Interviewer: A tryptophan on a loop of our target, an excisionase, sits against the starting nanobody.

The target sequence is MNMLEQYIKEVHSVTPYTESWTKQYGKDFLMVDLTVNCYGSLSRNERLFSVDEWEEAKKKGYYMA

The nanobody starts as QVQLVESGGGSVQAGGSLRLSCAASGYSLSNKNVGWFRQAPGKEREGVAALIGPGGSPYYADSVKGRFTVSLDNAKNTVYLQMNSLKPEDTALYYCAAIELRNYDDGSPPSKIYWGQGTQVTVSA

This is the structural model for those sequences.
Amino acid sequence: MNMLEQYIKEVHSVTPYTESWTKQYGKDFLMVDLTVNCYGSLSRNERLFSVDEWEEAKKKGYYMA
Amino acid sequence: QVQLVESGGGSVQAGGSLRLSCAASGYSLSNKNVGWFRQAPGKEREGVAALIGPGGSPYYADSVKGRFTVSLDNAKNTVYLQMNSLKPEDTALYYCAAIELRNYDDGSPPSKIYWGQGTQVTVSA
Repeated sequence: MNMLEQYIKEVHSVTPYTESWTKQYGKDFLMVDLTVNCYGSLSRNERLFSVDEWEEAKKKGYYMA
Repeated sequence: QVQLVESGGGSVQAGGSLRLSCAASGYSLSNKNVGWFRQAPGKEREGVAALIGPGGSPYYADSVKGRFTVSLDNAKNTVYLQMNSLKPEDTALYYCAAIELRNYDDGSPPSKIYWGQGTQVTVSA
């Protein structure tokens, strides 16, 4: 798997993702609008995270993708 | 254009196994927001299993935990649902769905959900 570090440069918004299609899994999800740096390339995307994955990414300063 | 095509449905006796496939075109499932849903007659559509988030973590409804497994084959751009220990209650039309998320760098539209046409699974007692 060729996943790469996505370093968090700016978080524009974090919004609870409460659409019905994720409700059966017993987890809370977040839609995050953020800018990341991947090997010097900046990009801005919406990404879907579980709350646990988001807290880990904030603590580390990056996530793998 | 995004297209999702399910296959692998059929009839099986309780305790049996089936493997569903969902092949995607026009959208890379490596984005990791793809899942399986089902709808039985007279019931609301419900989530079954999904790969969600940048790490592609699997999530399962309580009713299928330990019996169903979702997985992704990146080379074939295909998501699978392995269904073991099937019960009559699993009888439903099974759909795959994928969420295309907004990418501000290329002017993508707001996030959008794509649905397949569905594949029937029937489990007899």

How are its mutations judged?

Designer: Structures and outcomes are all computed, with nothing measured in a lab. Each variant is compared with the reference, the best design so far. Mutations are always in the binder, numbered sequentially rather than by an antibody scheme.

Interviewer: What do Pro54 to Gly, Leu101 to Phe and Tyr104 to Leu do?

Designer: The variant ranks far lower, with no reliable pose. In the reference, Pro54 rests on target Phe49 and Tyr63, while Tyr104 hydrogen-bonds to target Asp33. Glycine offers less surface and leucine has no hydroxyl, so either could contribute.

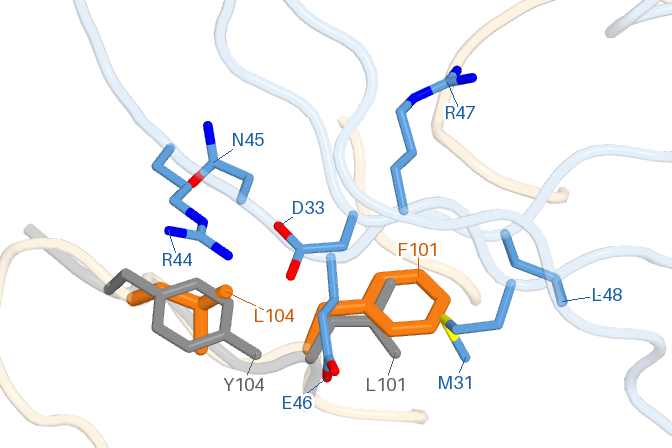
Leu101 to Phe and Tyr104 to Leu near target Asp33 and Arg47, with old side chains gray, new ones orange and target residues blue. In every panel, a dashed line is a polar contact in that particular model; the text goes by what most predictions agree on, which may be fewer bonds.

Interviewer: And Ile52 to Phe, Tyr104 to Ala, Ser111 to Lys and Ile113 to Met?

Designer: A far poorer predicted binder, again without a trustworthy pose. Ile52 normally nestles among target Tyr25, Phe29 and Leu48, where a ring may fit badly. Alanine also gives up the tyrosine's hydrogen bond.

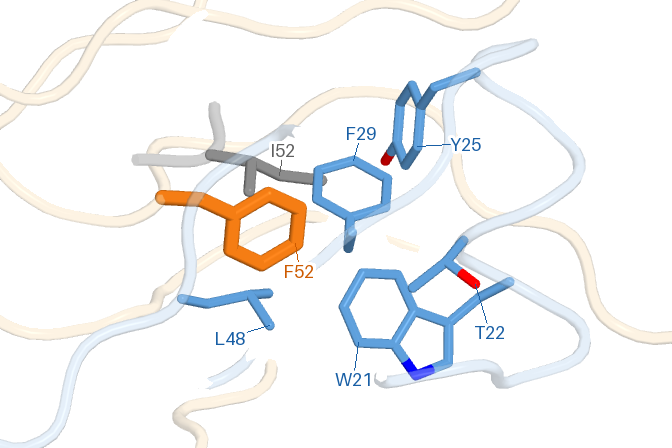
Ile52 to Phe beside target Tyr25, Phe29 and Leu48.

Interviewer: Gly53 to Glu, Ser57 to Asp and Ser111 to Tyr?

Designer: These are computed to be very unfavorable, and the pose is uncertain. Ser57 hydrogen-bonds to target Glu53 in the reference, so two new acids nearby may be repelled.

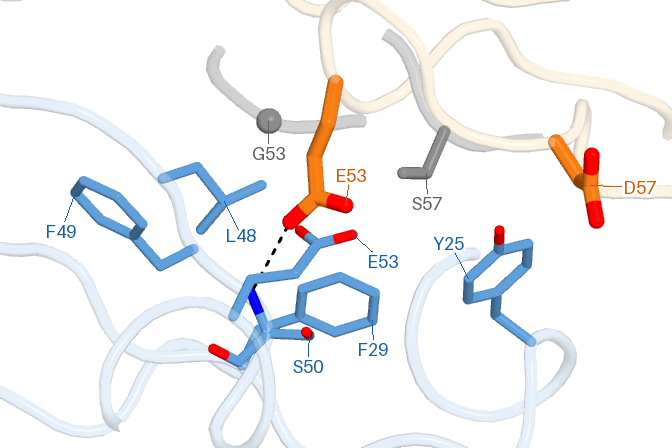
Gly53 to Glu and Ser57 to Asp near target Leu48 and Glu53.

Interviewer: Gly55 to Met, Ile99 to Leu and Tyr104 to Arg?

Designer: This ranks higher and becomes the reference. Met55 in CDR2 reaches target Met3, Glu53 and Met64, where glycine made little contact. Arg104 in CDR3 forms salt bridges with target Asp33 and Glu46, despite the like charge of target Arg44 nearby. Leu99 stays against the target's tryptophan, Trp21. Added packing and charge pairing may both help.

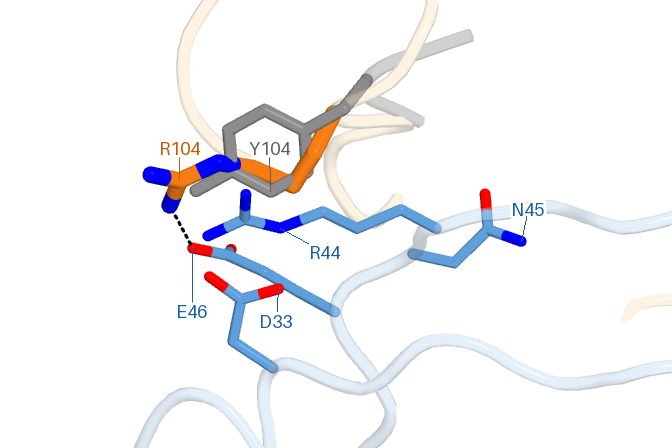
Tyr104 to Arg among target Asp33, Arg44 and Glu46.

Interviewer: Ser57 to Arg, Tyr59 to Asn and Asn103 to Arg?

Designer: Together they rank far lower. Arg57 gains salt bridges with target Glu53 and Glu56, and Asn59 hydrogen-bonds to target Lys27. But binder residues 102 and 104 lose their backbone bonds to the target's strand, which may outweigh those gains.

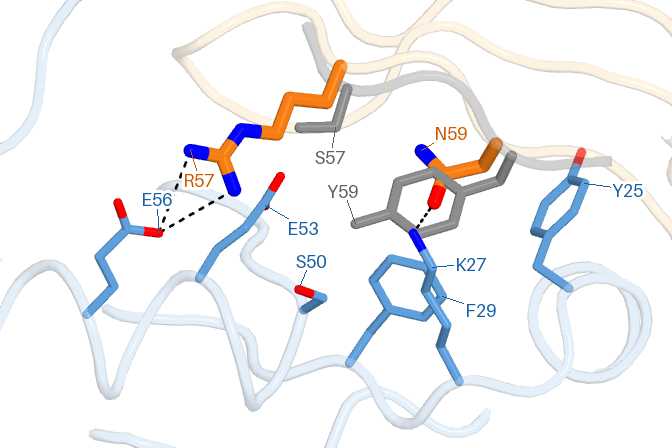
Tyr59 to Asn and Ser57 to Arg near target Lys27, Glu53 and Glu56.

Interviewer: Ser28 to Thr, Asn33 to Ala, Val34 to Ser and Arg104 to Leu?

Designer: The result is a much poorer predicted binder. The CDR1 contacts change little, but Leu104 cannot form salt bridges, and positions 104 and 105 lose backbone pairing with target Arg44.

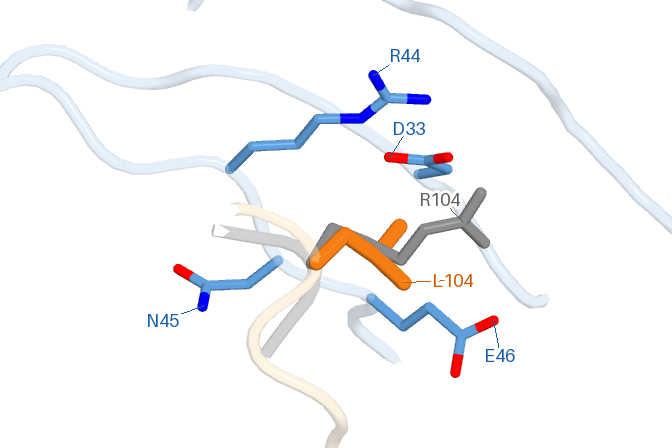
Arg104 to Leu near target Asp33, Arg44 and Glu46.

Interviewer: What about Arg104 to Leu with just Val34 to Met?

Designer: That ranks lower. Residue 34 still only grazes target Trp21. Leu104 keeps its backbone bond but lacks the salt bridges, and Arg102 loses its backbone bond to target Glu46. A purely greasy side chain seems ill suited to these acids.

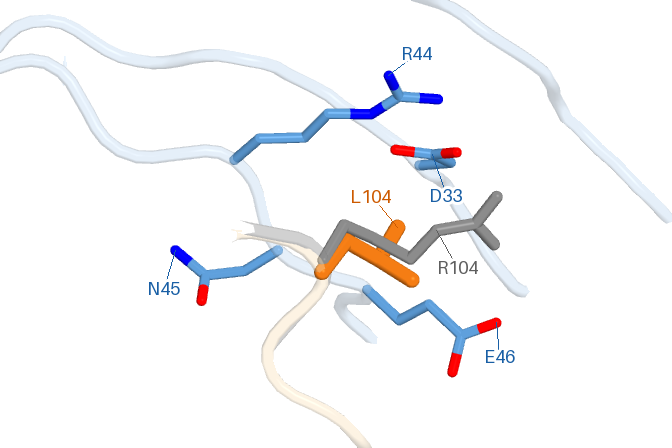
Arg104 to Leu facing target Asp33 and Glu46.

Interviewer: Asn33 to Glu and Arg104 to Tyr?

Designer: The ranking is about level, so the reference stands. Tyrosine replaces the salt bridges with a hydrogen bond to target Asp33, while binder Glu33 adds contact with target Leu48. Either tyrosine serves adequately here or the mutations offset each other.

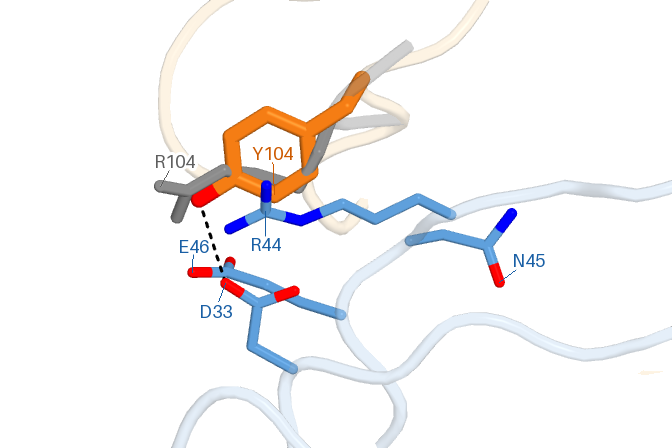
Arg104 to Tyr beside target Asp33 and Arg44.

Interviewer: Ile52 to Val, Leu99 to Ile and Leu101 to Phe?

Designer: Strongly unfavorable, as computed. The shorter Val52 loses target Tyr25, Ile99 leaves target Trp21, and Phe101 keeps only target Arg47 of leucine's partners. Packing thins in several places at once.

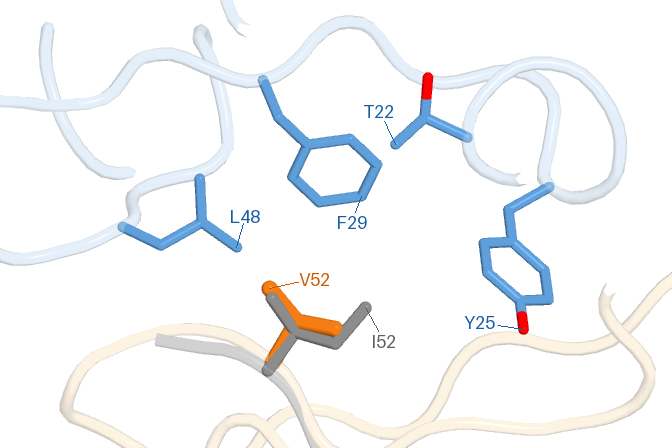
Ile52 to Val near target Tyr25, Phe29 and Leu48.

Interviewer: Tyr59 to Asn and Ile113 to Thr?

Designer: A better predicted binder, and the new reference. Asn59 gives up target Phe29 and Ser50 but keeps Tyr25 and hydrogen-bonds to Lys27, a suitable partner for its amide. Thr113 brushes target Trp21. Since Asn59 also appears in an earlier low-ranking variant, its neighbors probably matter.

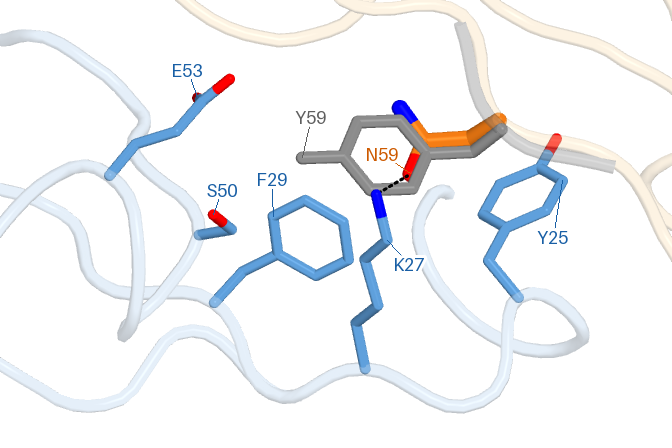
Tyr59 to Asn beside target Tyr25 and Lys27.

Interviewer: Lys32 to Thr, Ile52 to Val, Arg102 to Gly and Asn103 to Pro?

Designer: The ranking falls sharply. Thr32 loses target Met1, Val52 again loses target Tyr25, and Gly102 drops the backbone bond to target Glu46. Glycine followed by proline may disrupt the strand-like shape of CDR3.

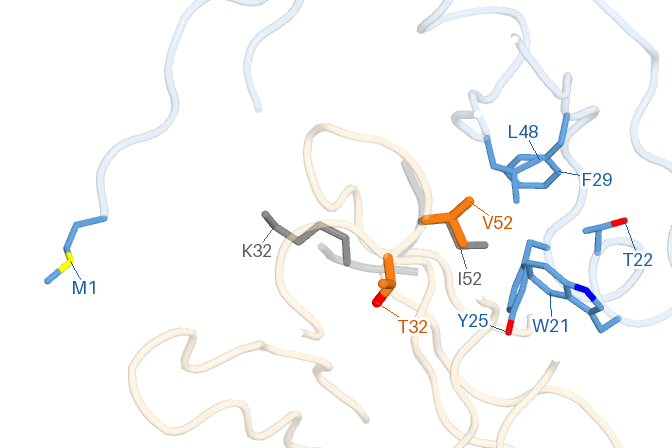
Ile52 to Val and Lys32 to Thr near target Tyr25 and Met1.

Interviewer: Asn59 to Tyr, Asp105 to Asn and Thr113 to Ile?

Designer: This one ranks lower. The two reversions add packing but sacrifice the hydrogen bond to target Lys27, and Asn105 loses backbone pairing with target Arg44. More packing alone does not ensure a better prediction.

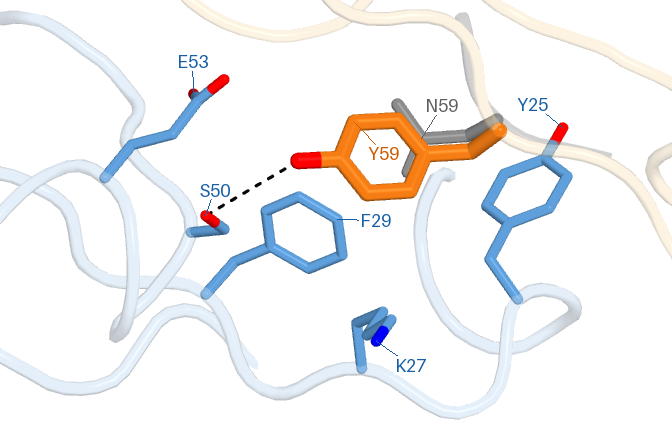
Asn59 to Tyr near target Tyr25, Lys27 and Phe29.

Interviewer: Ser28 to Thr, Lys32 to Ser, Leu101 to Phe and Asp105 to Asn?

Designer: The set is computed to be favorable, and all four are carried forward. The contacts don't readily explain why: Ser32 loses target Met1, and Phe101 and Asn105 have fewer partners than before. Elsewhere, Met55 shifts from the target's methionines onto its Phe49 and Tyr63, and Asn33 meets target Trp21, so the binder may sit better overall.

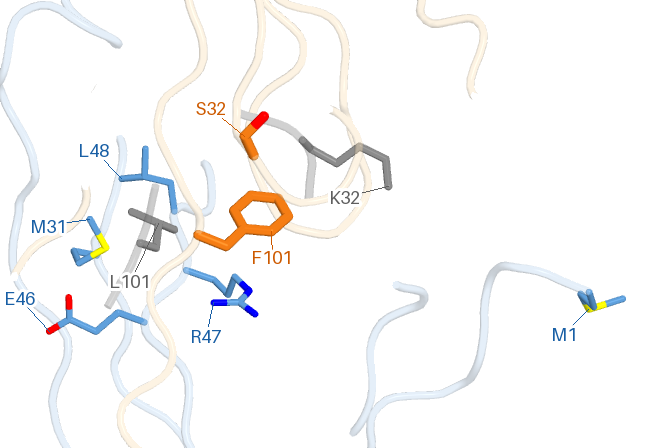
Leu101 to Phe and Lys32 to Ser near target Arg47 and Met1.

Interviewer: Phe101 to Tyr, Arg102 to Tyr and Arg104 to Asp?

Designer: They make a far poorer predicted binder. Tyr101 adds contact with target Glu46, but both arginines' salt bridges and backbone bonds disappear. Asp104 finds no stable partner, plausibly repelled by the target's acids.

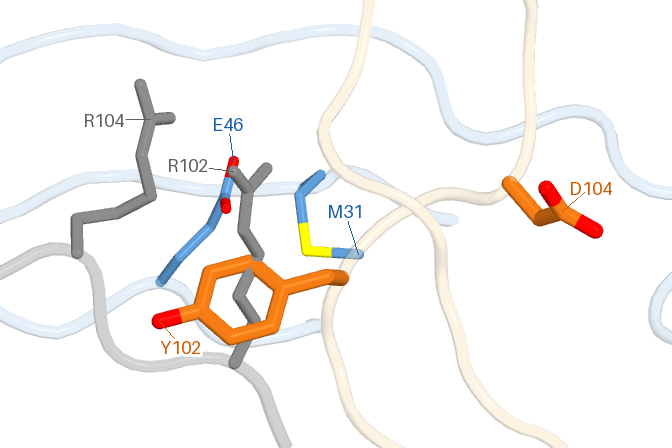
Arg104 to Asp and Arg102 to Tyr with target Met31 and Glu46, the old binder overlaid on the new pose.

Interviewer: Ile52 to Lys, Asn59 to Gly, Arg104 to Phe and Thr113 to Asp?

Designer: Far lower in rank, with no dependable pose. Lysine would put charge into a hydrophobic patch, and phenylalanine cannot pair with acids. The side chains that hydrogen-bond to target Lys27 and, by now, Trp21 are replaced too.

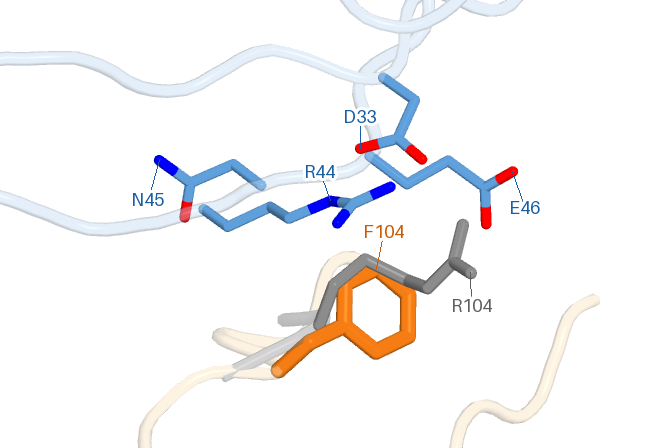
Arg104 to Phe near target Asp33 and Glu46.

Interviewer: Asn33 to Ala, Asn59 to Tyr and Arg104 to Tyr?

Designer: This combination is computed to be highly unfavorable. The salt bridges at 104 and the bond to target Lys27 go, and Met55 slips off target Phe49. Tyr104 appears in the level variant earlier, so it may not be the main cause.

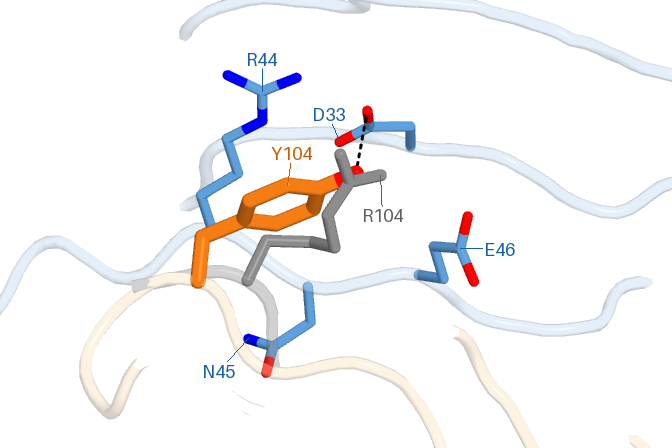
Arg104 to Tyr near target Asp33, Arg44 and Glu46.

Interviewer: Ile52 to Val, Met55 to Leu, Ser57 to Gly and Leu99 to Asp?

Designer: It ranks much lower, and no convincing pose emerges. Gly57 lacks the hydroxyl that meets target Glu53, and Asp99 would put charge against target Trp21. The hydrophobic swaps may also loosen CDR2.

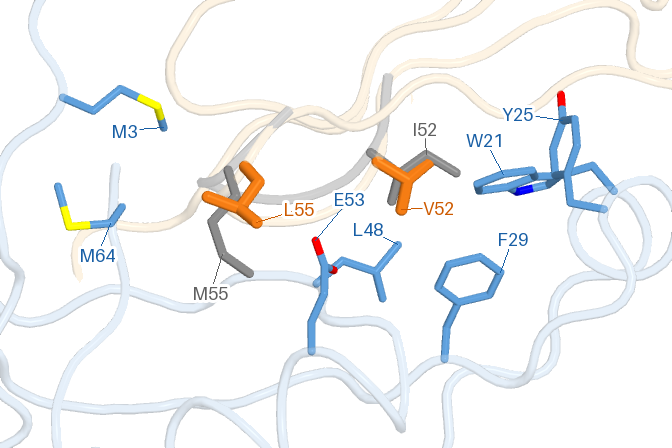
Ile52 to Val and Met55 to Leu near target Tyr25, Phe29 and Glu53.

Interviewer: Ile52 to Leu, Asn59 to Arg and Asn105 to Ser?

Designer: The predicted binder is much poorer. Leu52 trades target Leu48 for Trp21. Arg59 pairs with target Glu53 but sits near the positive Lys27, and Ser105 loses the hydrogen bond to target Arg44's backbone.

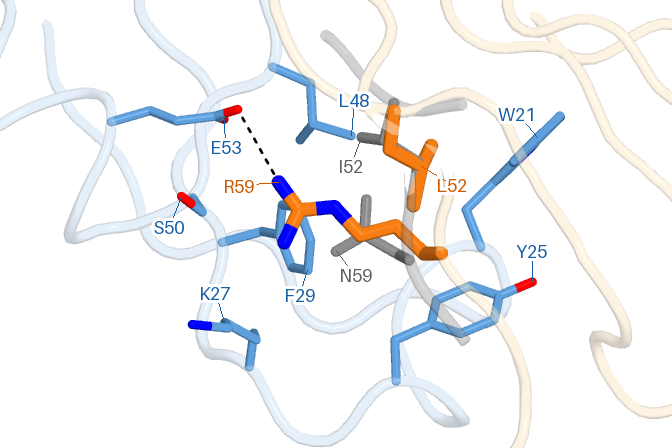
Ile52 to Leu and Asn59 to Arg near target Leu48, Lys27 and Glu53.

Interviewer: Asn33 to Trp, Gly53 to Trp, Pro54 to Leu and Asn103 to Asp?

Designer: These rank far lower and leave the pose unresolved. Two bulky tryptophans may crowd the interface, and Leu54 replaces a rigid proline seated on target Arg47, Phe49 and Tyr63.

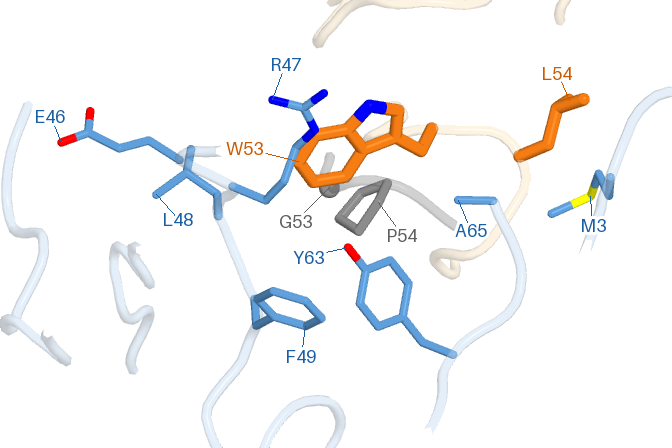
Pro54 to Leu and Gly53 to Trp near target Leu48, Phe49 and Tyr63, the variant overlaid on the earlier pose.

Interviewer: Which design comes out best?

Designer: The reference carrying Thr28, Ser32, Met55, Asn59, Leu99, Phe101, Arg104, Asn105 and Thr113. It ranks far above the start, with a confidently predicted interface.

Its sequence is QVQLVESGGGSVQAGGSLRLSCAASGYTLSNSNVGWFRQAPGKEREGVAALIGPMGSPNYADSVKGRFTVSLDNAKNTVYLQMNSLKPEDTALYYCAALEFRNRNDGSPPSKTYWGQGTQVTVSA

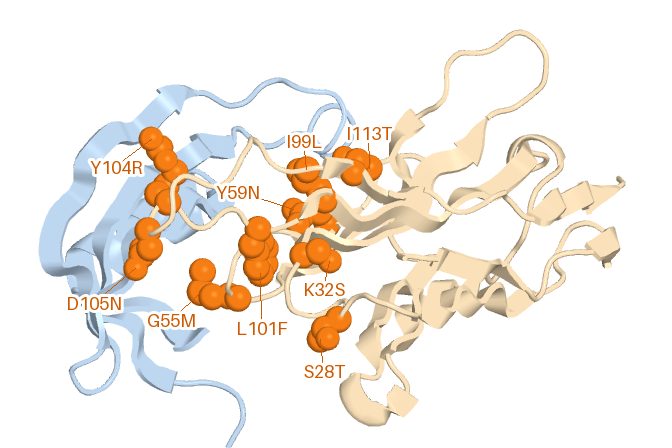
The final complex, target pale blue and binder pale orange, with changed side chains as orange spheres.

Interviewer: So what does this target want?

Designer: Mutations come in groups, so single-position lessons are inferences. In CDR2, the predictions favor Ile52 against target Tyr25, Phe29 and Leu48, with Pro54 and Met55 on target Phe49 and Tyr63. Small polar Ser57 and Asn59 suit target Glu53 and Lys27. Target Trp21 is covered by binder Phe37, Leu99 and Thr113.

In CDR3, they favor backbone pairing with the target's strand, and arginines at 102 and 104 facing its acids, though tyrosine at 104 can be tolerated. They disfavor variants that replace Ile52, enlarge Gly53, put acidic or purely hydrophobic side chains at 104, or break that backbone pairing for a salt bridge elsewhere.